The target was the TcdB toxin N-terminal helical domain-containing protein from Escherichia coli.

Target sequence: MSPKDKKLIKILKDEIRTYISLPEKNSRKGIESLKNQASILEKLRADVSPVVQDNISEIISSLHSEYKSLKVEIDKKFM

Starting nanobody (the binder), numbered sequentially along its chain: EVQLVESGGGLVQAGGSLRLSCVASGITLETAFMAWYRQPPGNERDWVATIYRGSTTYADSVKGRFTVSRDNAKNTLYLQMNSLEPEDTATYYCWDLFDQIWGQGTLVTVSS

The predicted pose of the binder on its target:
């Protein structure tokens, strides 16, 4: 595992802990956390074997869907 | 040291069920990126299911039949396999992305 990947994993673990501890996940902080997690996973996907890339891609897709759904909820609150 | 130990494999009739376990030490599964893979005899490892935080995803071939879950208190990952088919015959591995560690595997044989 490269030093770059170890740093990314540490940041990702911190981001997951932050997200879990949020008092309200349908918030700007919740959306930002899900986006950051997806971004880090994109970078890690480039450095793993092909057999692992597909399962990472599925989680990235799930994160995109999740924060897009939260954004719709927040936009409705401001209407 | 991170260690993953699978268990629960065995011989089962087609249509039957099994629950596999993966006990982890040296990591906290709640903040891990964990997956199940399987390797059919004479073939490459195939992705089966992933659990990441509260998100689960499944390969199309097992969707609706397999369920992954996690017991945080026991630091154990589970794979519930229902409606088993002979094509599900494989050695099943749990995988930790962040530490890039495979378990030793547990053999599942589904007879017709």
């Amino acid at each position: 595992m490269s030093p770059k990947d170890k740093k990314l994993i540490k940041i990702l673990k911190d981001e997951i802990r932050t997200y879990i501890s949020l008092p309200e996940k349908n918030s700007r902080k919740g959306i930002e956390s899900l986006k950051n997690q997806a971004s880090i996973l994109e970078k890690l996907r480039a450095d793993v074997s092909p057999v692992v890339q597909d399962n990472i891609s599925e989680i990235i897709s799930s994160l995109h869907s999740e924060y897009k759904s939260l954004k719709v909820e927040i936009d409705k609150k401001f209407m | 040291e991170v260690q993953l130990v699978e268990s629960g494999g065995g011989l089962v009739q087609a249509g039957g069920s099994l629950r596999l376990s993966c006990v982890a030490s040296g990591i906290t599964l709640e903040t891990a990126f964990m997956a199940w893979y399987r390797q059919p005899p004479g073939n490459e490892r195939d992705w089966v299911a992933t659990i990441y935080r509260g998100s689960t995803t499944y390969a199309d071939s097992v969707k609706g039949r397999f369920t992954v879950s996690r017991d945080n208190a026991k630091n154990t990952l589970y794979l519930q396999m229902n409606s088993l088919e002979p094509e599900d015959t494989a050695t099943y591995y749990c995988w930790d992305l962040f530490d890039q560690i495979w378990g030793q595997g547990t053999l599942v044989t589904v007879s017709s």

All structures and effects on binding described here were predicted by computation, not measured.

## Round 1: Arg53Tyr

Arg53Tyr, in CDR2 of the binder, left predicted affinity about the same. Arg53 had lain against target Ile16, Tyr19 and Ile20 and formed a salt bridge with Glu66. Tyrosine kept the nonpolar contacts and replaced the salt bridge with a hydrogen bond to target Gln37, apparently an even trade. The starting design remained the parent.

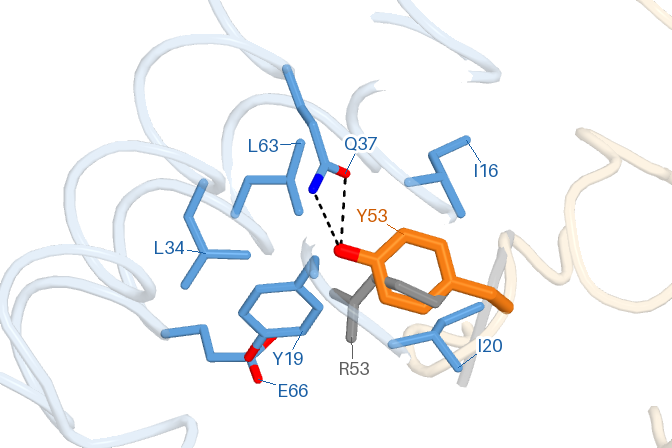
Arg53Tyr near target Ile16, Tyr19, Ile20, Gln37 and Glu66, with the old side chain in gray, the new one in orange and target residues in blue. Here and below, any dashes link polar atoms that lie close in one sampled model; the text goes by what most predictions agree on, which may be fewer bonds.

## Round 2: Thr57Asp

With Thr57Asp in CDR2, computed binding went down sharply. Thr57 had rested on target Glu58, but the variant could not be placed reliably on the target. An aspartate here would bring one negative charge close to another, making repulsion a plausible cause. Threonine was retained.

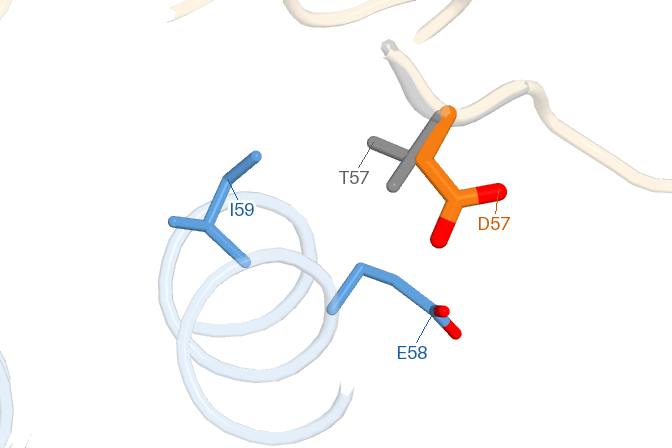
Thr57Asp laid onto the parent's pose, beside target Glu58 and Ile59.

## Round 3: Thr50Asp

Predicted binding was much weaker after the CDR2 substitution Thr50Asp. Thr50 had contacted target Ile59, and no dependable complex emerged with aspartate. A carboxylate against this hydrophobic side chain would probably lose its surrounding water with little in return. The parent was unchanged.

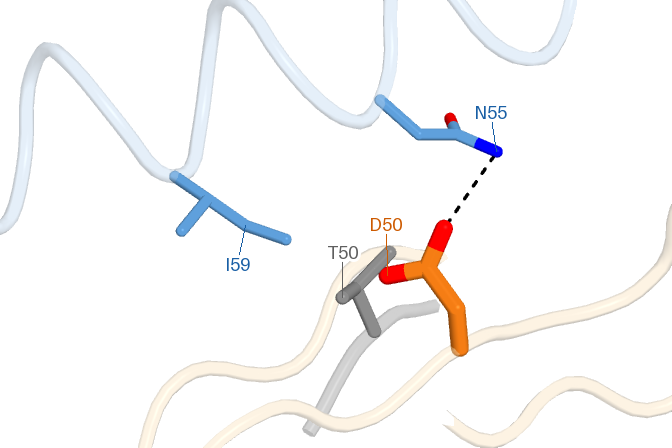
Thr50Asp with target Asn55 and Ile59.

## Round 4: Ala35Lys

Ala35Lys, in CDR1, made little difference to predicted affinity. Alanine had only grazed target Asn55, whereas lysine hydrogen-bonded to it and formed a salt bridge with Glu58. Binder Leu97 also reached Asn55. However, binder Phe33 lost contact with target Leu41 and Ile56, and binder Tyr37 with target Val51. The polar gains may have been cancelled by the lost packing, and the substitution was not kept.

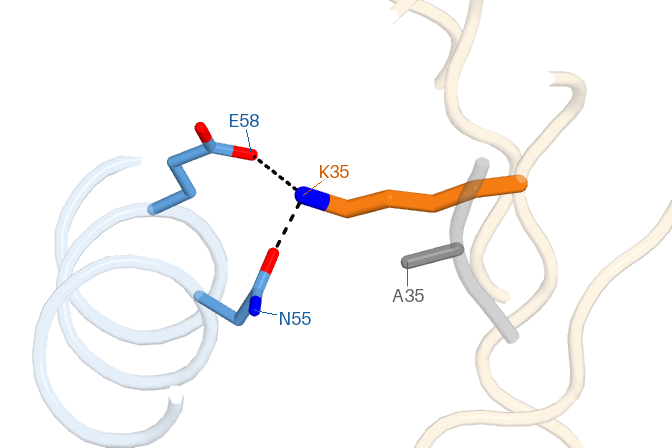
Ala35Lys with target Asn55 and Glu58.

## Round 5: Thr50Ser

Computed binding held roughly steady with Thr50Ser in CDR2. Serine, which lacks threonine's methyl group, gave up the contact with target Ile59 but hydrogen-bonded to Asn55. Either small hydroxyl-bearing residue appeared to suit the site, and Thr50 stayed.

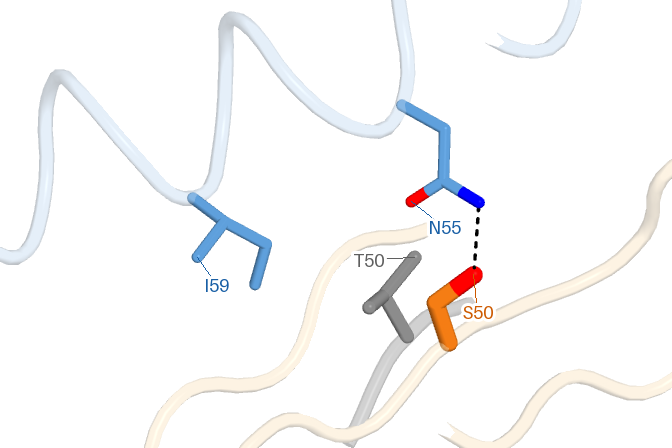
Thr50Ser beside target Asn55 and Ile59.

## Round 6: Phe33Arg and Phe98Leu

When Phe33Arg in CDR1 was combined with Phe98Leu in CDR3, predicted affinity fell steeply. Phe33 had packed against target Leu41, Asn55, Ile56 and Ile59, and Phe98 against Ile9, Leu12, Lys13 and Ile16. The variant had no trustworthy binding arrangement. A charge in the first largely hydrophobic patch and a smaller side chain in the second could both have been costly, but this round could not separate them. Neither was adopted.

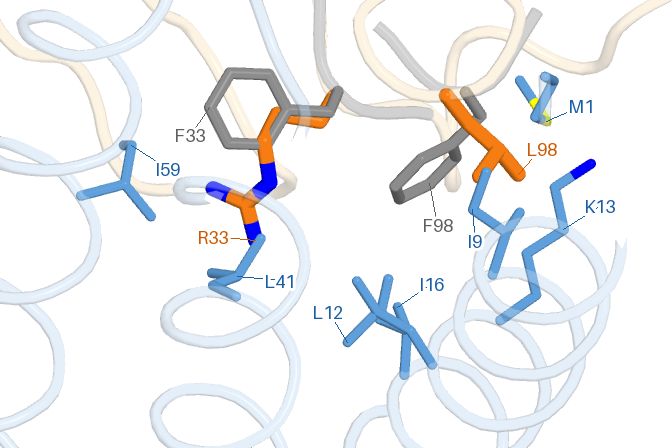
Phe33Arg and Phe98Leu laid onto the parent's pose, among target Ile9, Leu12, Lys13, Ile16, Leu41 and Ile59.

## Round 7: Leu97Gln

Leu97Gln, in CDR3, made predicted binding far weaker. Leu97 had sat against target Ile56, and the glutamine variant's position on the target was uncertain. A polar amide was probably a poor partner for this aliphatic surface, which offered no side-chain hydrogen bonds. Leucine was kept.

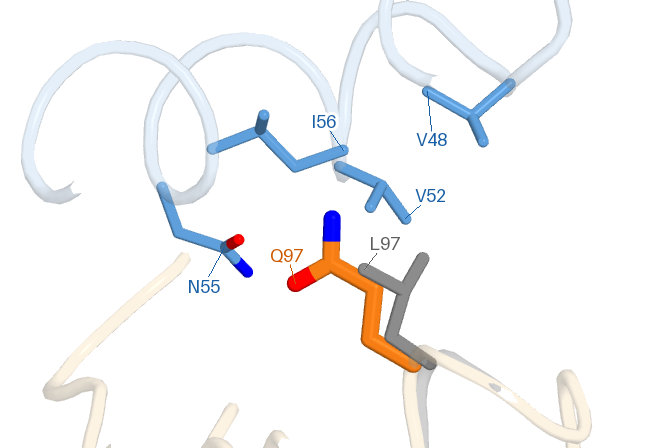
Leu97Gln laid onto the parent's pose, near target Val48, Val52, Asn55 and Ile56.

## Round 8: Leu97Met

Predicted affinity was essentially unchanged by Leu97Met at the same CDR3 position. Methionine touched target Ile56 as leucine had, although binder Tyr37 lost its contact with target Val51. Taken with the glutamine result, this suggested that nonpolar character mattered more here than exact shape. The starting design continued as the parent.

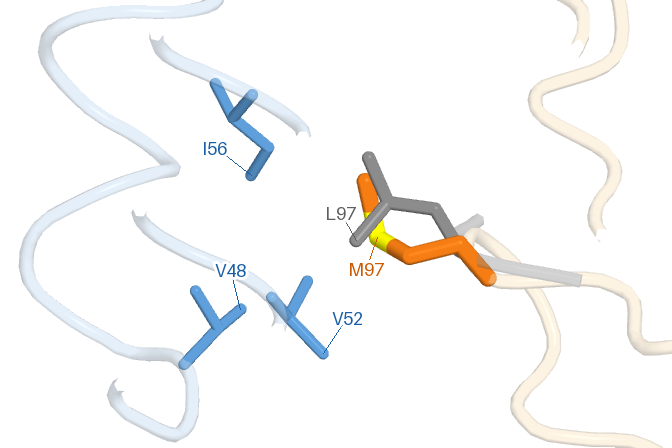
Leu97Met with target Val48, Val52 and Ile56.

## Round 9: Thr57Glu

The CDR2 substitution Thr57Glu caused a large decrease in predicted affinity. As with aspartate, no reliable complex was obtained. Lengthening the acidic side chain did not help, consistent with repulsion from target Glu58, against which threonine had rested. The variant was discarded.

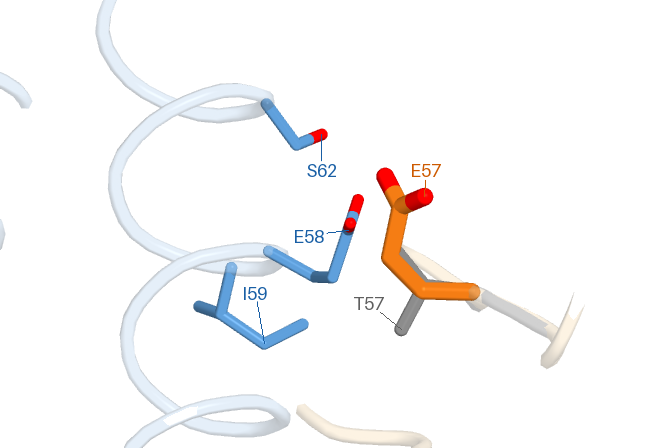
Thr57Glu laid onto the parent's pose, near target Glu58, Ile59 and Ser62.

## Round 10: Thr31Ile and Thr57Phe

With Thr31Ile in CDR1 and Thr57Phe in CDR2, predicted affinity rose. Thr31 had touched only target Ile16, while isoleucine also reached Lys13 and Arg17, whose long side chains have nonpolar stems. At position 57, the contact with target Glu58 gave way to packing of the phenyl ring on Ile59 and Ser62. Elsewhere, binder Thr50 lost contact with target Ile59, and binder Arg53 with target Ile20.

Both substitutions added hydrophobic surface against the target's helices, which may explain the gain, but neither could be credited alone. The double variant became the parent.

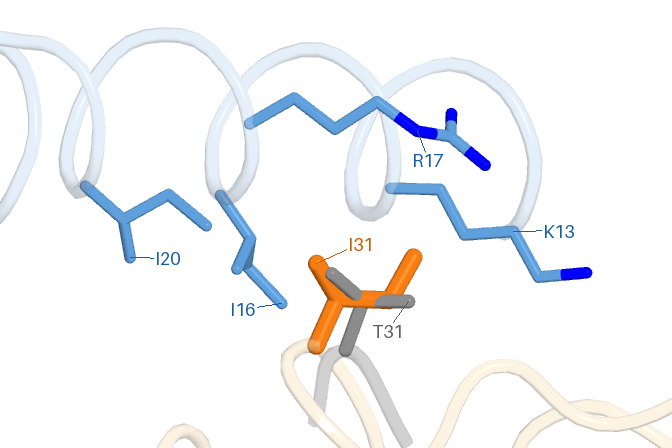
Thr31Ile with target Lys13, Ile16, Arg17 and Ile20.

## Round 11: Tyr52Phe

Computed binding went down markedly with Tyr52Phe in CDR2. Tyr52 had packed on target Ile16 and Ile59 and hydrogen-bonded to Gln37. Phenylalanine kept that packing and extended it to Leu41 and Leu63, but lacked the hydrogen bond. The tyrosine hydroxyl therefore seemed worth more than the added nonpolar contact, perhaps because it satisfied a polar group in otherwise hydrophobic surroundings. Tyr52 was retained.

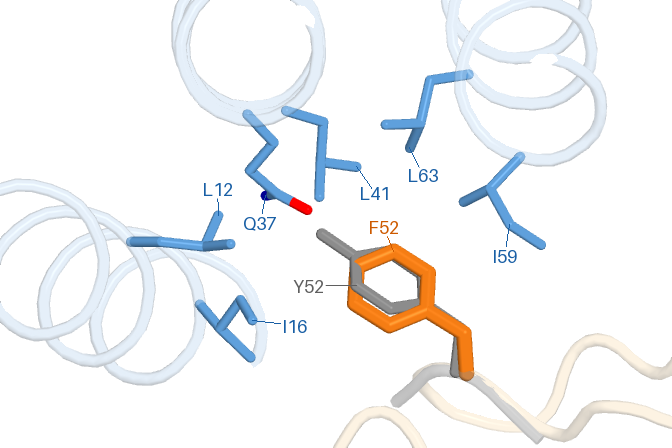
Tyr52Phe among target Ile16, Gln37, Leu41, Ile59 and Leu63.

## Round 12: Gly54Arg

Gly54Arg, in CDR2, increased predicted affinity. Glycine had made no consistent contact with the target, whereas arginine formed a salt bridge with Glu66. Nearby packing also shifted. Target Leu41 passed from binder Phe33 to Tyr52, and target Val51 from binder Tyr37 to Trp47, while Phe33 gained target Val52 and Trp47 left target Asn55. The charge pair, made from a previously unused position, was the likeliest source of the improvement. This variant became the parent.

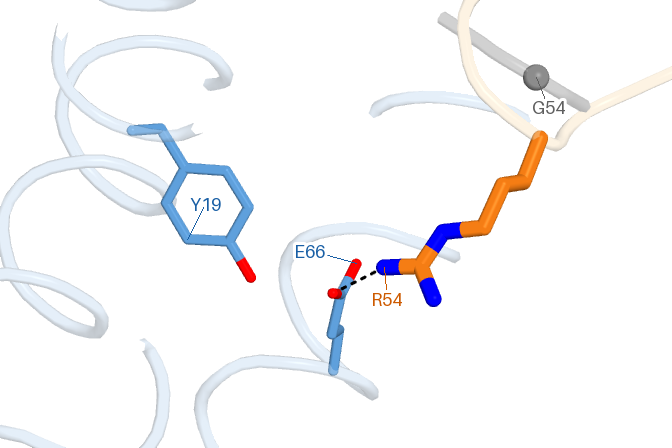
Gly54Arg near target Tyr19 and Glu66, with the previous binder laid onto the new pose.

## Round 13: Ile31Phe

Predicted binding was weaker with Ile31Phe in CDR1. Isoleucine had contacted target Lys13, Ile16 and Arg17. The ring kept Ile16 and Arg17 but exchanged Lys13 for Ile20, and binder Leu97 lost a contact with target Met1. The branched aliphatic side chain may simply have fitted this stretch of helix better than the bulkier ring. Ile31 was kept.

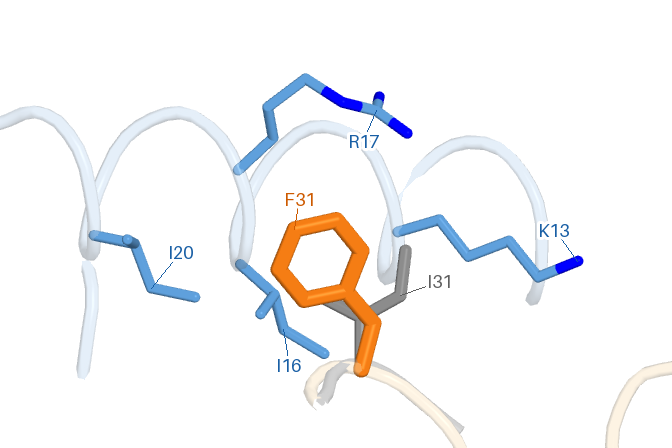
Ile31Phe against target Lys13, Ile16, Arg17 and Ile20.

## Round 14: Phe57Glu

After Phe57Glu in CDR2, predicted affinity fell substantially. In this parent, Phe57 lay across target Asn55, Glu58 and Ile59. Glutamate touched only Glu58, bringing the like charges close together, as had been suspected for the earlier acidic variants. Binder Trp47 regained target Asn55, but binder Phe33 and Leu97 lost target Val52 and Met1, respectively. Repulsion and lost packing probably both contributed, and the substitution was dropped.

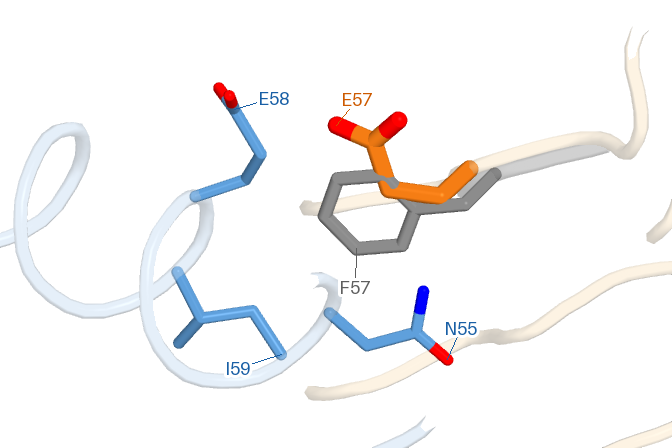
Phe57Glu with target Asn55, Glu58 and Ile59.

## Round 15: Phe98Leu

Phe98Leu in CDR3, this time alone, made predicted binding much weaker. Leucine touched the same target residues as phenylalanine, namely Ile9, Leu12 and Lys13, and the only contact lost was between binder Leu97 and target Met1. The contacts did not explain so large an effect, although leucine may have filled the site less completely. The substitution could thus have contributed to the decrease in round 6, leaving the effect of Phe33Arg unresolved. Phe98 stayed.

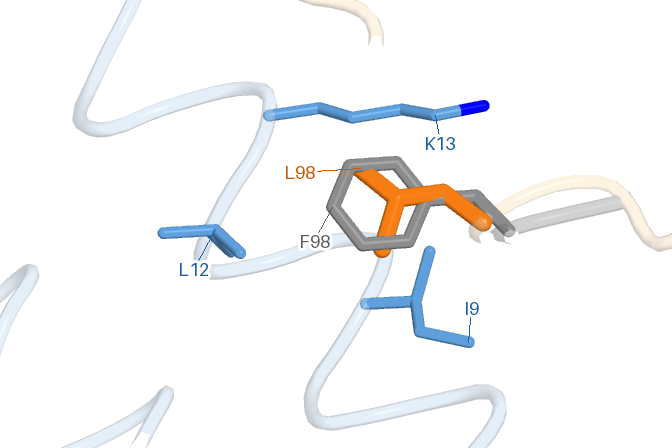
Phe98Leu beside target Ile9, Leu12 and Lys13.

## Round 16: Thr50Leu

Thr50Leu, in CDR2, sent computed binding down steeply. In this parent, Thr50 both touched target Asn55 and hydrogen-bonded to it, and leucine preserved only the packing. Binder Leu97 again lost target Met1. Binder Trp47 recovered its contact with Asn55 and Tyr52 its hydrogen bond to target Gln37, without offsetting the loss. Since serine was tolerated and aspartate was not, the site appeared to favor a small, neutral side chain with a hydroxyl. The parent was retained.

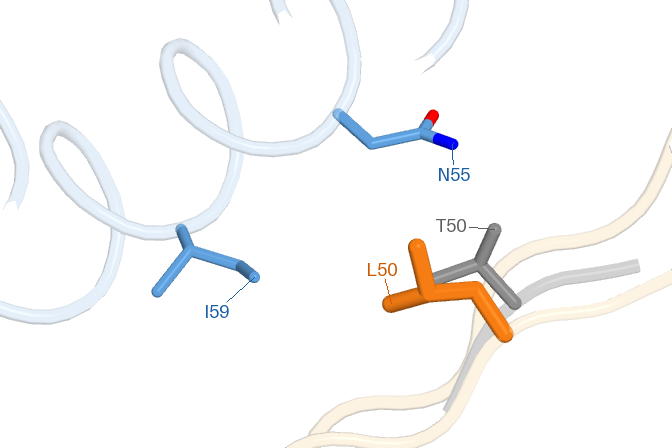
Thr50Leu with target Asn55 and Ile59.

## Round 17: Ser55Phe

Predicted affinity rose with Ser55Phe in CDR2. Serine had made only glancing contact with target Ile59 and Ser62, whereas phenylalanine packed against both and reached Leu63. Binder Arg53 regained target Ile20, while binder Leu97 lost target Val52. The ring probably covered hydrophobic helix surface that serine was too small to bury. The substitution was carried forward.

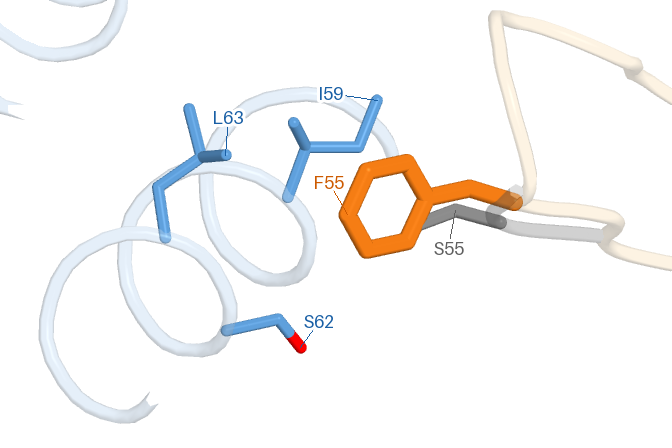
Ser55Phe against target Ile59, Ser62 and Leu63.

## Final design and target preferences

The best design overall carried Thr31Ile, Gly54Arg, Ser55Phe and Thr57Phe. Its predicted binding was much stronger than that of the starting nanobody, and its interface was modelled with confidence.

Final sequence: EVQLVESGGGLVQAGGSLRLSCVASGITLEIAFMAWYRQPPGNERDWVATIYRRFTFYADSVKGRFTVSRDNAKNTLYLQMNSLEPEDTATYYCWDLFDQIWGQGTLVTVSS

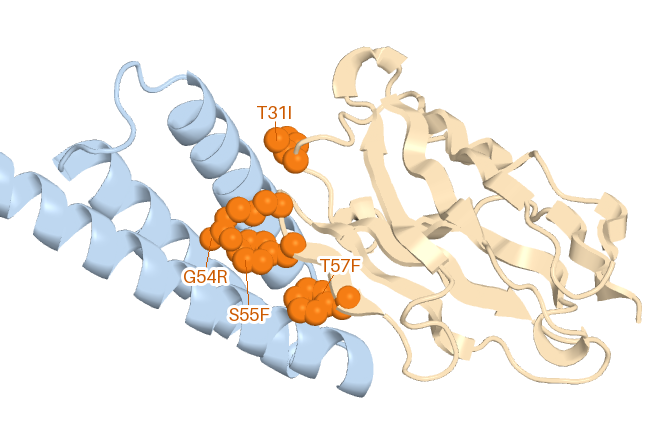
The final complex, with the target in pale blue, the binder in pale orange and the side chains that differ from the start as orange spheres.

The predictions favored broad hydrophobic coverage of the target's helices. Binder Phe33, Tyr52, Phe55 and Phe57 converged on target Ile59, while binder Trp47 and Trp95 covered target Val51 and Val52. Along the helix bearing target Ile9 to Ile20, isoleucine was preferred to phenylalanine at binder position 31, and phenylalanine to leucine at 98. Position 97 accepted nonpolar leucine or methionine.

Polar groups were favored at particular sites: a small hydroxyl-bearing residue at binder position 50 near target Asn55, and arginine at 54 opposite target Glu66. Tyrosine was preferred at 52, although its hydrogen bond to target Gln37 was absent from the final model, leaving the reason uncertain. Additional polar contacts did not always help, as binder Lys35 showed.

The predictions argued against acidic residues at binder position 57 beside target Glu58, aspartate or leucine at 50, glutamine at 97, and removal of either the Tyr52 hydroxyl or the Phe98 ring.